Recognition of agmatine deiminase by a helical minibinder

A protein surface that mixes hydrocarbon with charge poses a double problem: a partner must cover the nonpolar groups while leaving nearby charges paired or in water. This site on a plant agmatine deiminase is such a surface. All structures and outcomes described here are computed predictions, untested by experiment.

Target sequence: MEIEGTPALHGYHMPAEWEPHSQCWMGWPERPDNWRDHAGPAQRVFAEVASAISKFEPVTVCASAAQWANARSLLPQHIRVVEMSMDDSWFRDTGPTFVVIKPTPSSAAPVQKIAGIDWNFNSWGGYDDGCYNDWSLDLLVAKKILEIERVPRFPQSMILEGGSIHVDGEGTCLTTEECLLNKNRNPHLTKEQIEAELKSYLGVKKVIWLPRGLFGDDDTNGHIDNMCCFAKPGVVLLSWTDDELDPQYERSVEAFSVLSNATDARGRKLQIIKLHVPGPLYMTDEEASGILQDDNAKLRVAGTRLAASYVNFYIANGRIIAPVFGDQKWDDEAVRVLSLAFPNHEVVGIKGAREIALAGGNIHCITQQQPAIA

Starting binder sequence: DDDDDEDLNRDIEILLQMIRDNFGDDDDDDDIDELRAYARKLTKAQLQELFRLFLDNGNDDFFDEFKRRHE

A model of the two together, with the target as the first chain:
Amino acid sequence: MEIEGTPALHGYHMPAEWEPHSQCWMGWPERPDNWRDHAGPAQRVFAEVASAISKFEPVTVCASAAQWANARSLLPQHIRVVEMSMDDSWFRDTGPTFVVIKPTPSSAAPVQKIAGIDWNFNSWGGYDDGCYNDWSLDLLVAKKILEIERVPRFPQSMILEGGSIHVDGEGTCLTTEECLLNKNRNPHLTKEQIEAELKSYLGVKKVIWLPRGLFGDDDTNGHIDNMCCFAKPGVVLLSWTDDELDPQYERSVEAFSVLSNATDARGRKLQIIKLHVPGPLYMTDEEASGILQDDNAKLRVAGTRLAASYVNFYIANGRIIAPVFGDQKWDDEAVRVLSLAFPNHEVVGIKGAREIALAGGNIHCITQQQPAIA
Amino acid sequence: DDDDDEDLNRDIEILLQMIRDNFGDDDDDDDIDELRAYARKLTKAQLQELFRLFLDNGNDDFFDEFKRRHE
Repeated sequence: MEIEGTPALHGYHMPAEWEPHSQCWMGWPERPDNWRDHAGPAQRVFAEVASAISKFEPVTVCASAAQWANARSLLPQHIRVVEMSMDDSWFRDTGPTFVVIKPTPSSAAPVQKIAGIDWNFNSWGGYDDGCYNDWSLDLLVAKKILEIERVPRFPQSMILEGGSIHVDGEGTCLTTEECLLNKNRNPHLTKEQIEAELKSYLGVKKVIWLPRGLFGDDDTNGHIDNMCCFAKPGVVLLSWTDDELDPQYERSVEAFSVLSNATDARGRKLQIIKLHVPGPLYMTDEEASGILQDDNAKLRVAGTRLAASYVNFYIANGRIIAPVFGDQKWDDEAVRVLSLAFPNHEVVGIKGAREIALAGGNIHCITQQQPAIA
Repeated sequence: DDDDDEDLNRDIEILLQMIRDNFGDDDDDDDIDELRAYARKLTKAQLQELFRLFLDNGNDDFFDEFKRRHE
């Protein structure tokens, strides 16, 4: 079922990630040209993430026909496993963006209170710049999820990945110019046209544009979900380094300046919480040797700096599922900062999260929340 | 004990850094030292309340609000 017009015209908006969820959607990693050692280590980490989320909200994992039995065997019995074809498992980006209408007491008849945006997708940059040379199965993931859930679909021709946006649920959206204005996404759209689409589809009134994302995040061209996110309306977490010699420093200072001078949709100044990055971290020779090098995926080579950030976490109903990277000082600091920023959530560090970083993303990138409607 | 005091002190320093980052000017160094001394006398629950007030307020009046609530 498709709805004519835009979500905002019908009164929909994207709720903040901390608002109640009915479930979390995840894919299941399989392709050996992105996930080392035939995806074995990644599958254990995905199972750990799914299990940690599932203690607080339902989780559905989608797996290919070839992987269904394996996923079923590695996942707790209460996690739903659905057979679904996919090119990879980045459901933040290939899954639908859910939007909701607030119930009104004056509504005389039921209206569809939840719908999903089905953004266009080109594998983060198309044939020339993207991660995979075939994304035909990933293009169908959002539509298939919406059909399974019997949720109406808003089709959208603009290329956008869910990791490129973050909202406060009160009319403000964060994004980066590096991603959304990249020539490899929507070269025929101006910044103003893209901003208008964000407002009309997400139901936001204000878009705050950071110039660049995390240093080394070449796969996504600097998705916001590695760089900056809301902790609540008026409060943001920002990837930071104190090391002025690190290329991340200039990006963090630049973003801090933009955020310091911004107001949100309600006219609030933003309070900025710095979340210091780990490392720097680099792919080792052993890690790289486990990744199949073929013409179907972006090459992953030893010595490449990993796009590692503690900002790339998932907010479940009462739990923060955060990456930790084996940098004890900064892992401990990040968990402490997140615990203070989210006082009503239990923070859980996923020690295997480096495995996801080797493939170009992390915990936020592999998860997609479905809002609860009550 | 001493481990609990170290955890509280780290939380205090995190709060003070957030204040400097968001409200810092030339006159704030004395205010930060005063806040540190005050915060070291708080229980864990009171420090969490102070932290919450910082997060809830978009200005530097949160400390006066905290003091008002505890007068």

The binder has 71 residues, and all higher residue numbers belong to the target. The site presents nonpolar V235, I273, V337, L340 and A341 alongside charged K232, K274, E333 and R336. The starting design meets it with helices 1 and 3 and is the first reference, the best design so far, on which each round builds.

1. The R10E+R52K+D60G+F63I variant is predicted to keep about the affinity of the reference. Binder R10 forms a salt bridge with target E333, whereas E10 pairs with R336, so either charge finds a partner here. The other replaced positions make no steady target contact before or after. The starting design remains the reference.

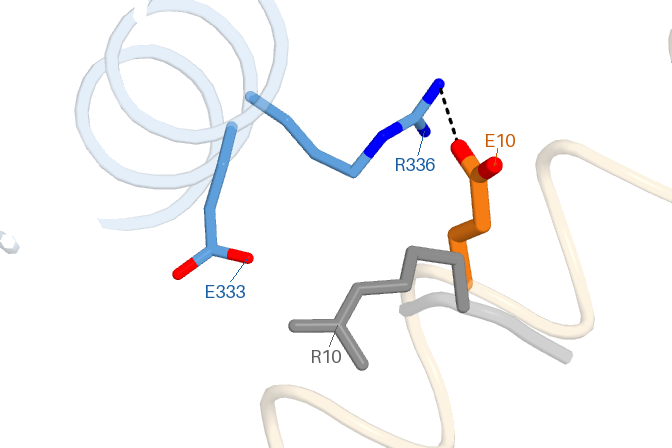
R10E beside target E333 and R336, with the old side chain gray, the new one orange and the target residues blue. The close-ups each come from a single predicted structure, whose polar contacts are dashed; the text follows the consensus of the predictions, so the two can differ.

2. From what the model says, M18L+D21S likely diminishes binding greatly. In the reference, helix 1 rests M18 on target I273, while D21 lies against F256 and pairs with K274. Serine cannot keep that salt bridge, which may contribute, but the variant cannot be placed reliably on the target, so its contacts are unknown. Neither replacement is kept.

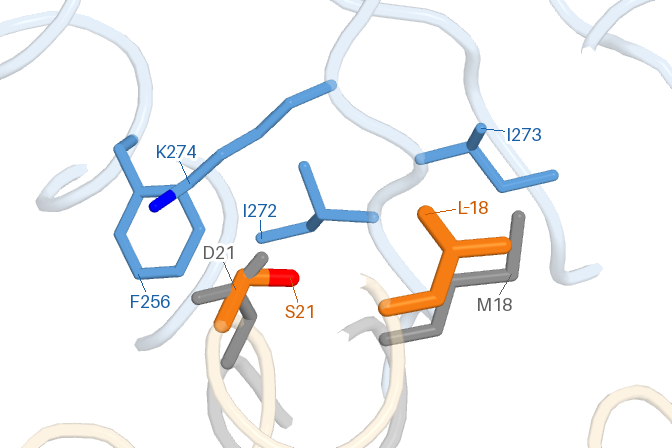
D21S and M18L with target F256, I272, I273 and K274.

3. Relative to the reference, D7G+L55S weakens the predicted association. G7 retains a backbone hydrogen bond to target R336 but loses the salt bridge. In helix 3, L55 covers target V235 and A341, whereas the small, polar S55 only grazes the surface. Binder F54 and N57 also lose backbone hydrogen bonds to Q271. Added packing by I14 and F51 apparently cannot compensate, and the reference stands.

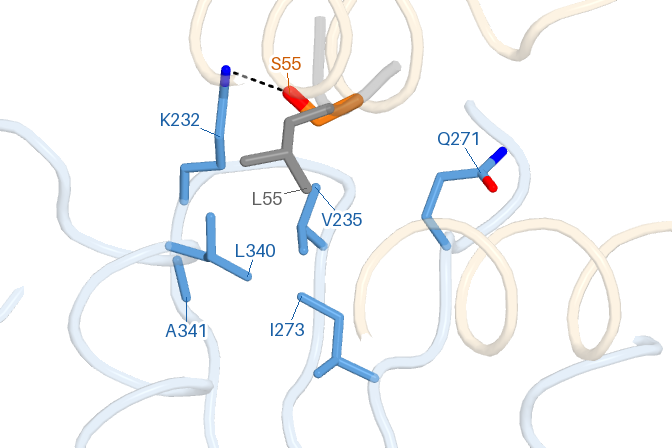
L55S among target K232, V235, Q271 and A341.

4. The R10Y+I14G+F54Q+N57E variant is expected to lose much affinity, and is set aside. No dependable bound structure emerges, so only the old contacts offer clues. Binder I14 lies against target R336, V337 and L340, and glycine would remove that packing while loosening helix 1. The loss of the R10 salt bridge, or the replacements facing target Q271, could also matter.

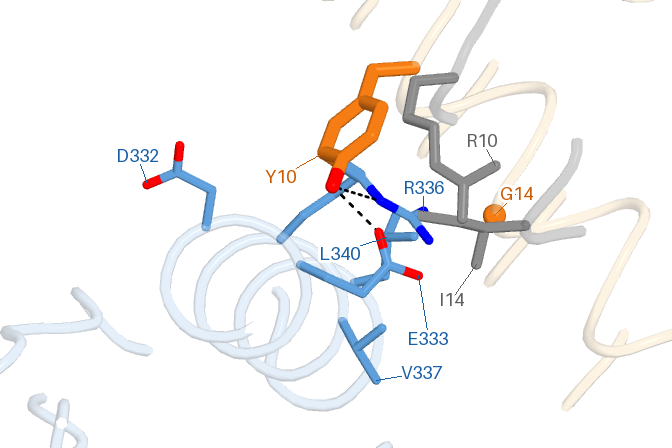
R10Y and I14G facing target E333, R336, V337 and L340.

5. According to the model, D5R+R10A+M18T+L55M likely enhances binding. R5, like D5, has no steady target contact. A10 gives up the salt bridge to E333 but still touches R336, T18 keeps contact with I273, and M55 covers V235 and A341. Elsewhere, binder F51 gains packing on I273, although N57 loses its hydrogen bond and K44 approaches the like-charged R336. Flexible methionine may let helix 3 settle better, but no replacement is isolated. This variant becomes the reference.

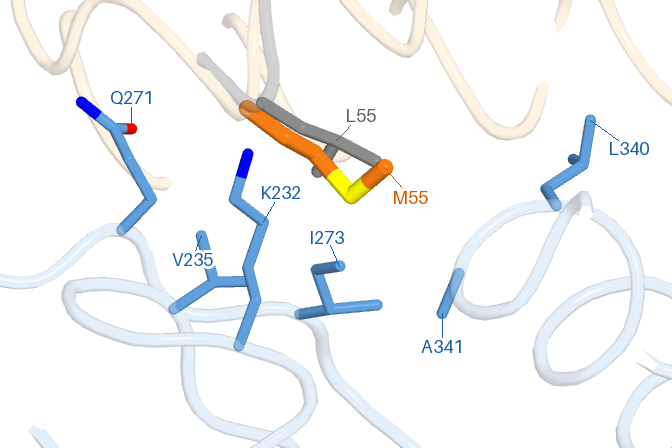
L55M with target V235, I273, L340 and A341.

6. Against the new reference, A10G+T18S+F54I+D56E greatly weakens the modelled association. The smaller residues at binder positions 10, 18 and 54 now only brush target R336, I273 and Q271, respectively, while E56 preserves the salt bridge to K232. Thinner packing on both helices is the probable cause, and it seems to outweigh the separation of binder K44 from R336. The variant is dropped.

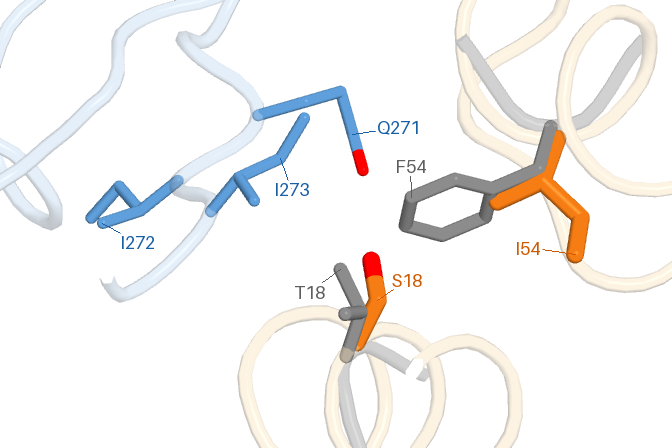
T18S and F54I beside target Q271, I272 and I273.

7. The D11S+N59A variant is predicted to gain affinity. Binder D11 pairs with target R336 and rests on L340, whereas S11 scarcely reaches either, and D7 loses its backbone hydrogen bond to R336. In return, A59 in helix 4 forms a backbone hydrogen bond to Q271, which N59 only skims. Binder I14 also reaches E333, and K44 no longer sits near R336. These gains may outweigh a salt bridge that must compete with water. Both replacements enter the reference.

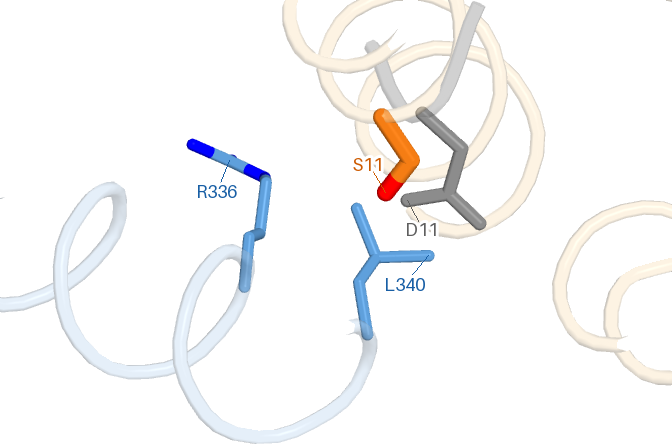
D11S next to target R336 and L340.

8. The model indicates that D7E+M55L likely diminishes binding. E7 keeps the salt bridge to target R336 and adds packing. L55 contacts V235 and I273 where methionine contacts V235 and A341, and binder T18, N22 and F54 lose packing along the target strand from Q271 to I273. Branched leucine may seat the binder differently, although this round cannot separate the replacements. The reference is unchanged.

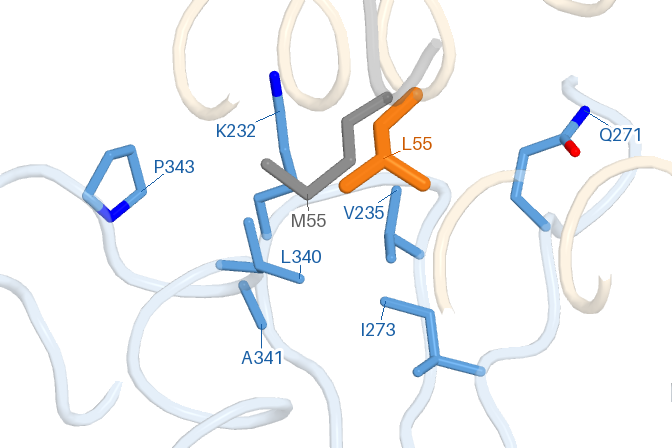
M55L amid target V235, Q271, I273 and A341.

9. Compared with the reference, N22Q+M55Q+G58R+D60S sharply weakens the computed association. Q55 leaves target V235 and A341 for hydrogen bonds with K232 and L340 and contact with P343. S60 loses the salt bridge that D60 makes to K269, and R58 only grazes Q271. Q22 adds a hydrogen bond to the L270 backbone, but T18 leaves I273 and A59 loses its bond to Q271. The new polar contacts seem a poor exchange for lost packing and charge pairing, and nothing is carried forward.

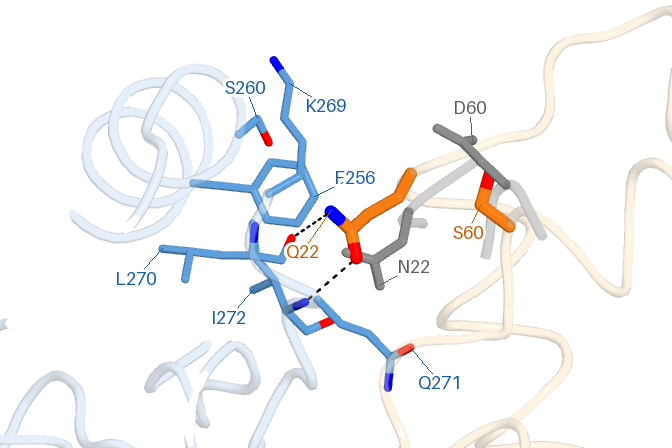
N22Q and D60S near target K269, L270, Q271 and I272.

10. The D7Y+I14M+F51Y+M55Q variant is expected to suffer a large loss of affinity. Y7 touches target R336 without a salt bridge, and M14 no longer covers L340. Y51 retains its packing and adds A341, while Q55 keeps V235 but leaves A341. Backbone hydrogen bonding to Q271 passes from A59 to F54 and Q55. The lost ion pair and the cost of stripping water from new polar groups are plausible causes. The reference stays.

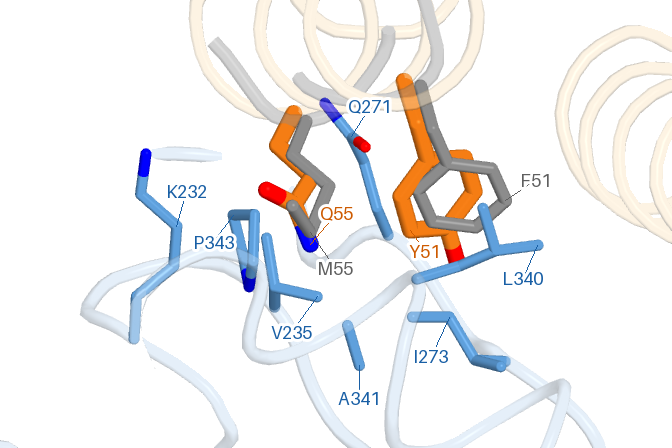
M55Q and F51Y against target V235, I273, L340 and A341.

11. From the calculations, F23A+D64E likely has little effect on binding. Binder position 23 lies in a loop and position 64 in helix 4, and neither holds a steady target contact with either side chain. That probably explains why even the loss of an aromatic ring is tolerated. The replacements are not adopted.

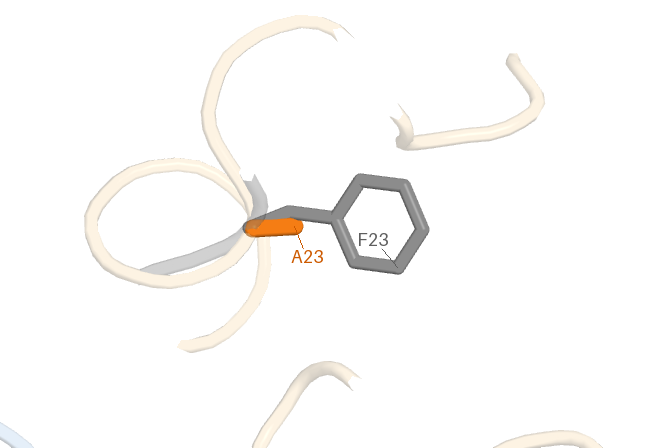
F23A, with no target residue close enough to be drawn.

12. Relative to the reference, D7E+R52E leaves the predicted association about the same. E7 again pairs with target R336, E52 settles against P343, which R52 hardly reaches, and binder Q48 gains contacts with L340 and P343. The tolerance of D7E here suggests that M55L is the costly replacement in round 8, unless R52E masks a penalty. The reference is retained.

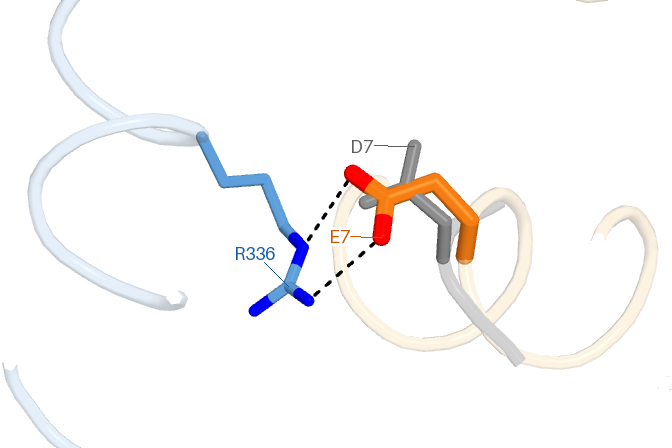
D7E alongside target R336.

13. The A10Q+R52Q variant is predicted to lose affinity. Q10 adds a hydrogen bond to target R336, and Q52 remains at the margin of the interface. Although M55 gains contact with K232, binder I14 loses E333, N22 loses packing on I272, and A59 loses its bond to Q271. A local gain thus appears to come with a poorer fit elsewhere, and the variant is discarded.

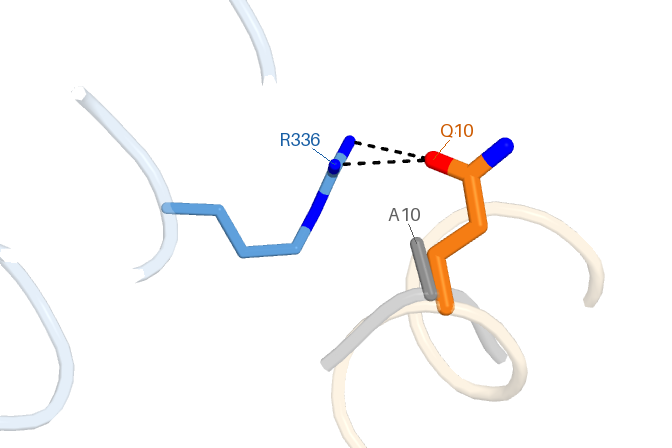
A10Q beside target R336.

14. By the model's account, S11I+M55W likely diminishes binding severely. I11 packs against target R336 and L340, which serine only skims. W55 contacts V235 and I273 but leaves A341, and neighbouring F54 comes away from Q271. The pattern resembles that of leucine in round 8 and suggests that the rigid indole fits poorly, though isoleucine may share the cost. Neither replacement is kept.

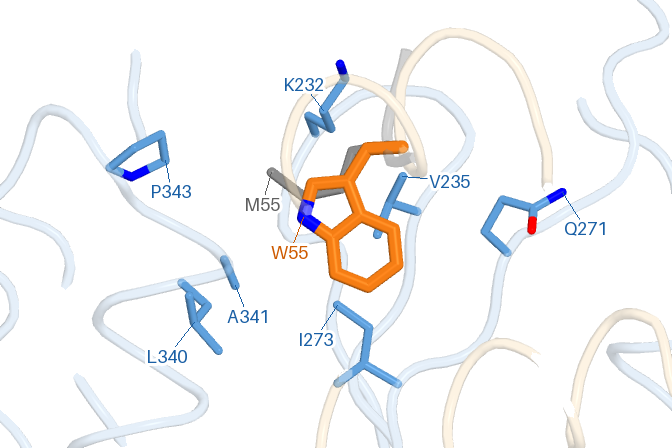
M55W among target V235, Q271, I273 and A341.

The best design is the reference established in round 7, which carries D5R+R10A+D11S+M18T+L55M+N59A. It is predicted to bind far better than the starting design, and its interface is modelled with confidence.

Final binder sequence: DDDDREDLNASIEILLQTIRDNFGDDDDDDDIDELRAYARKLTKAQLQELFRLFMDNGADDFFDEFKRRHE

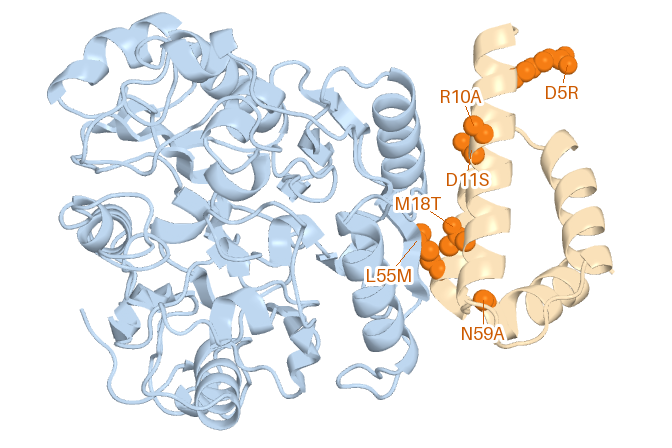
The whole final complex, with the target pale blue, the binder pale orange and the side chains that differ from the start as orange spheres.

The predictions favor a closely fitted nonpolar centre, though every preference is inferred from replacements made in groups. Binder I14 covers target V337 and L340, T18 and F51 meet I273, and M55 spans V235 and A341. Position 55 appears to suit a flexible, nonpolar side chain, since variants introducing serine, glutamine or tryptophan, or restoring leucine, all fare worse. Small residues, A10 and S11, suffice beside target R336.

Around this centre, the favored design sets acids against the target's bases: D7 with R336, D21 with K274, D56 with K232 and D60 with K269. Binder N22 and the A59 backbone form hydrogen bonds to the target strand at I272 and Q271, with F54 packed alongside. The predictions argue against stripping the packing positions to glycine or serine, neutralizing the acids at 7, 21 or 60, and adding hydrogen bonds at the expense of the existing fit.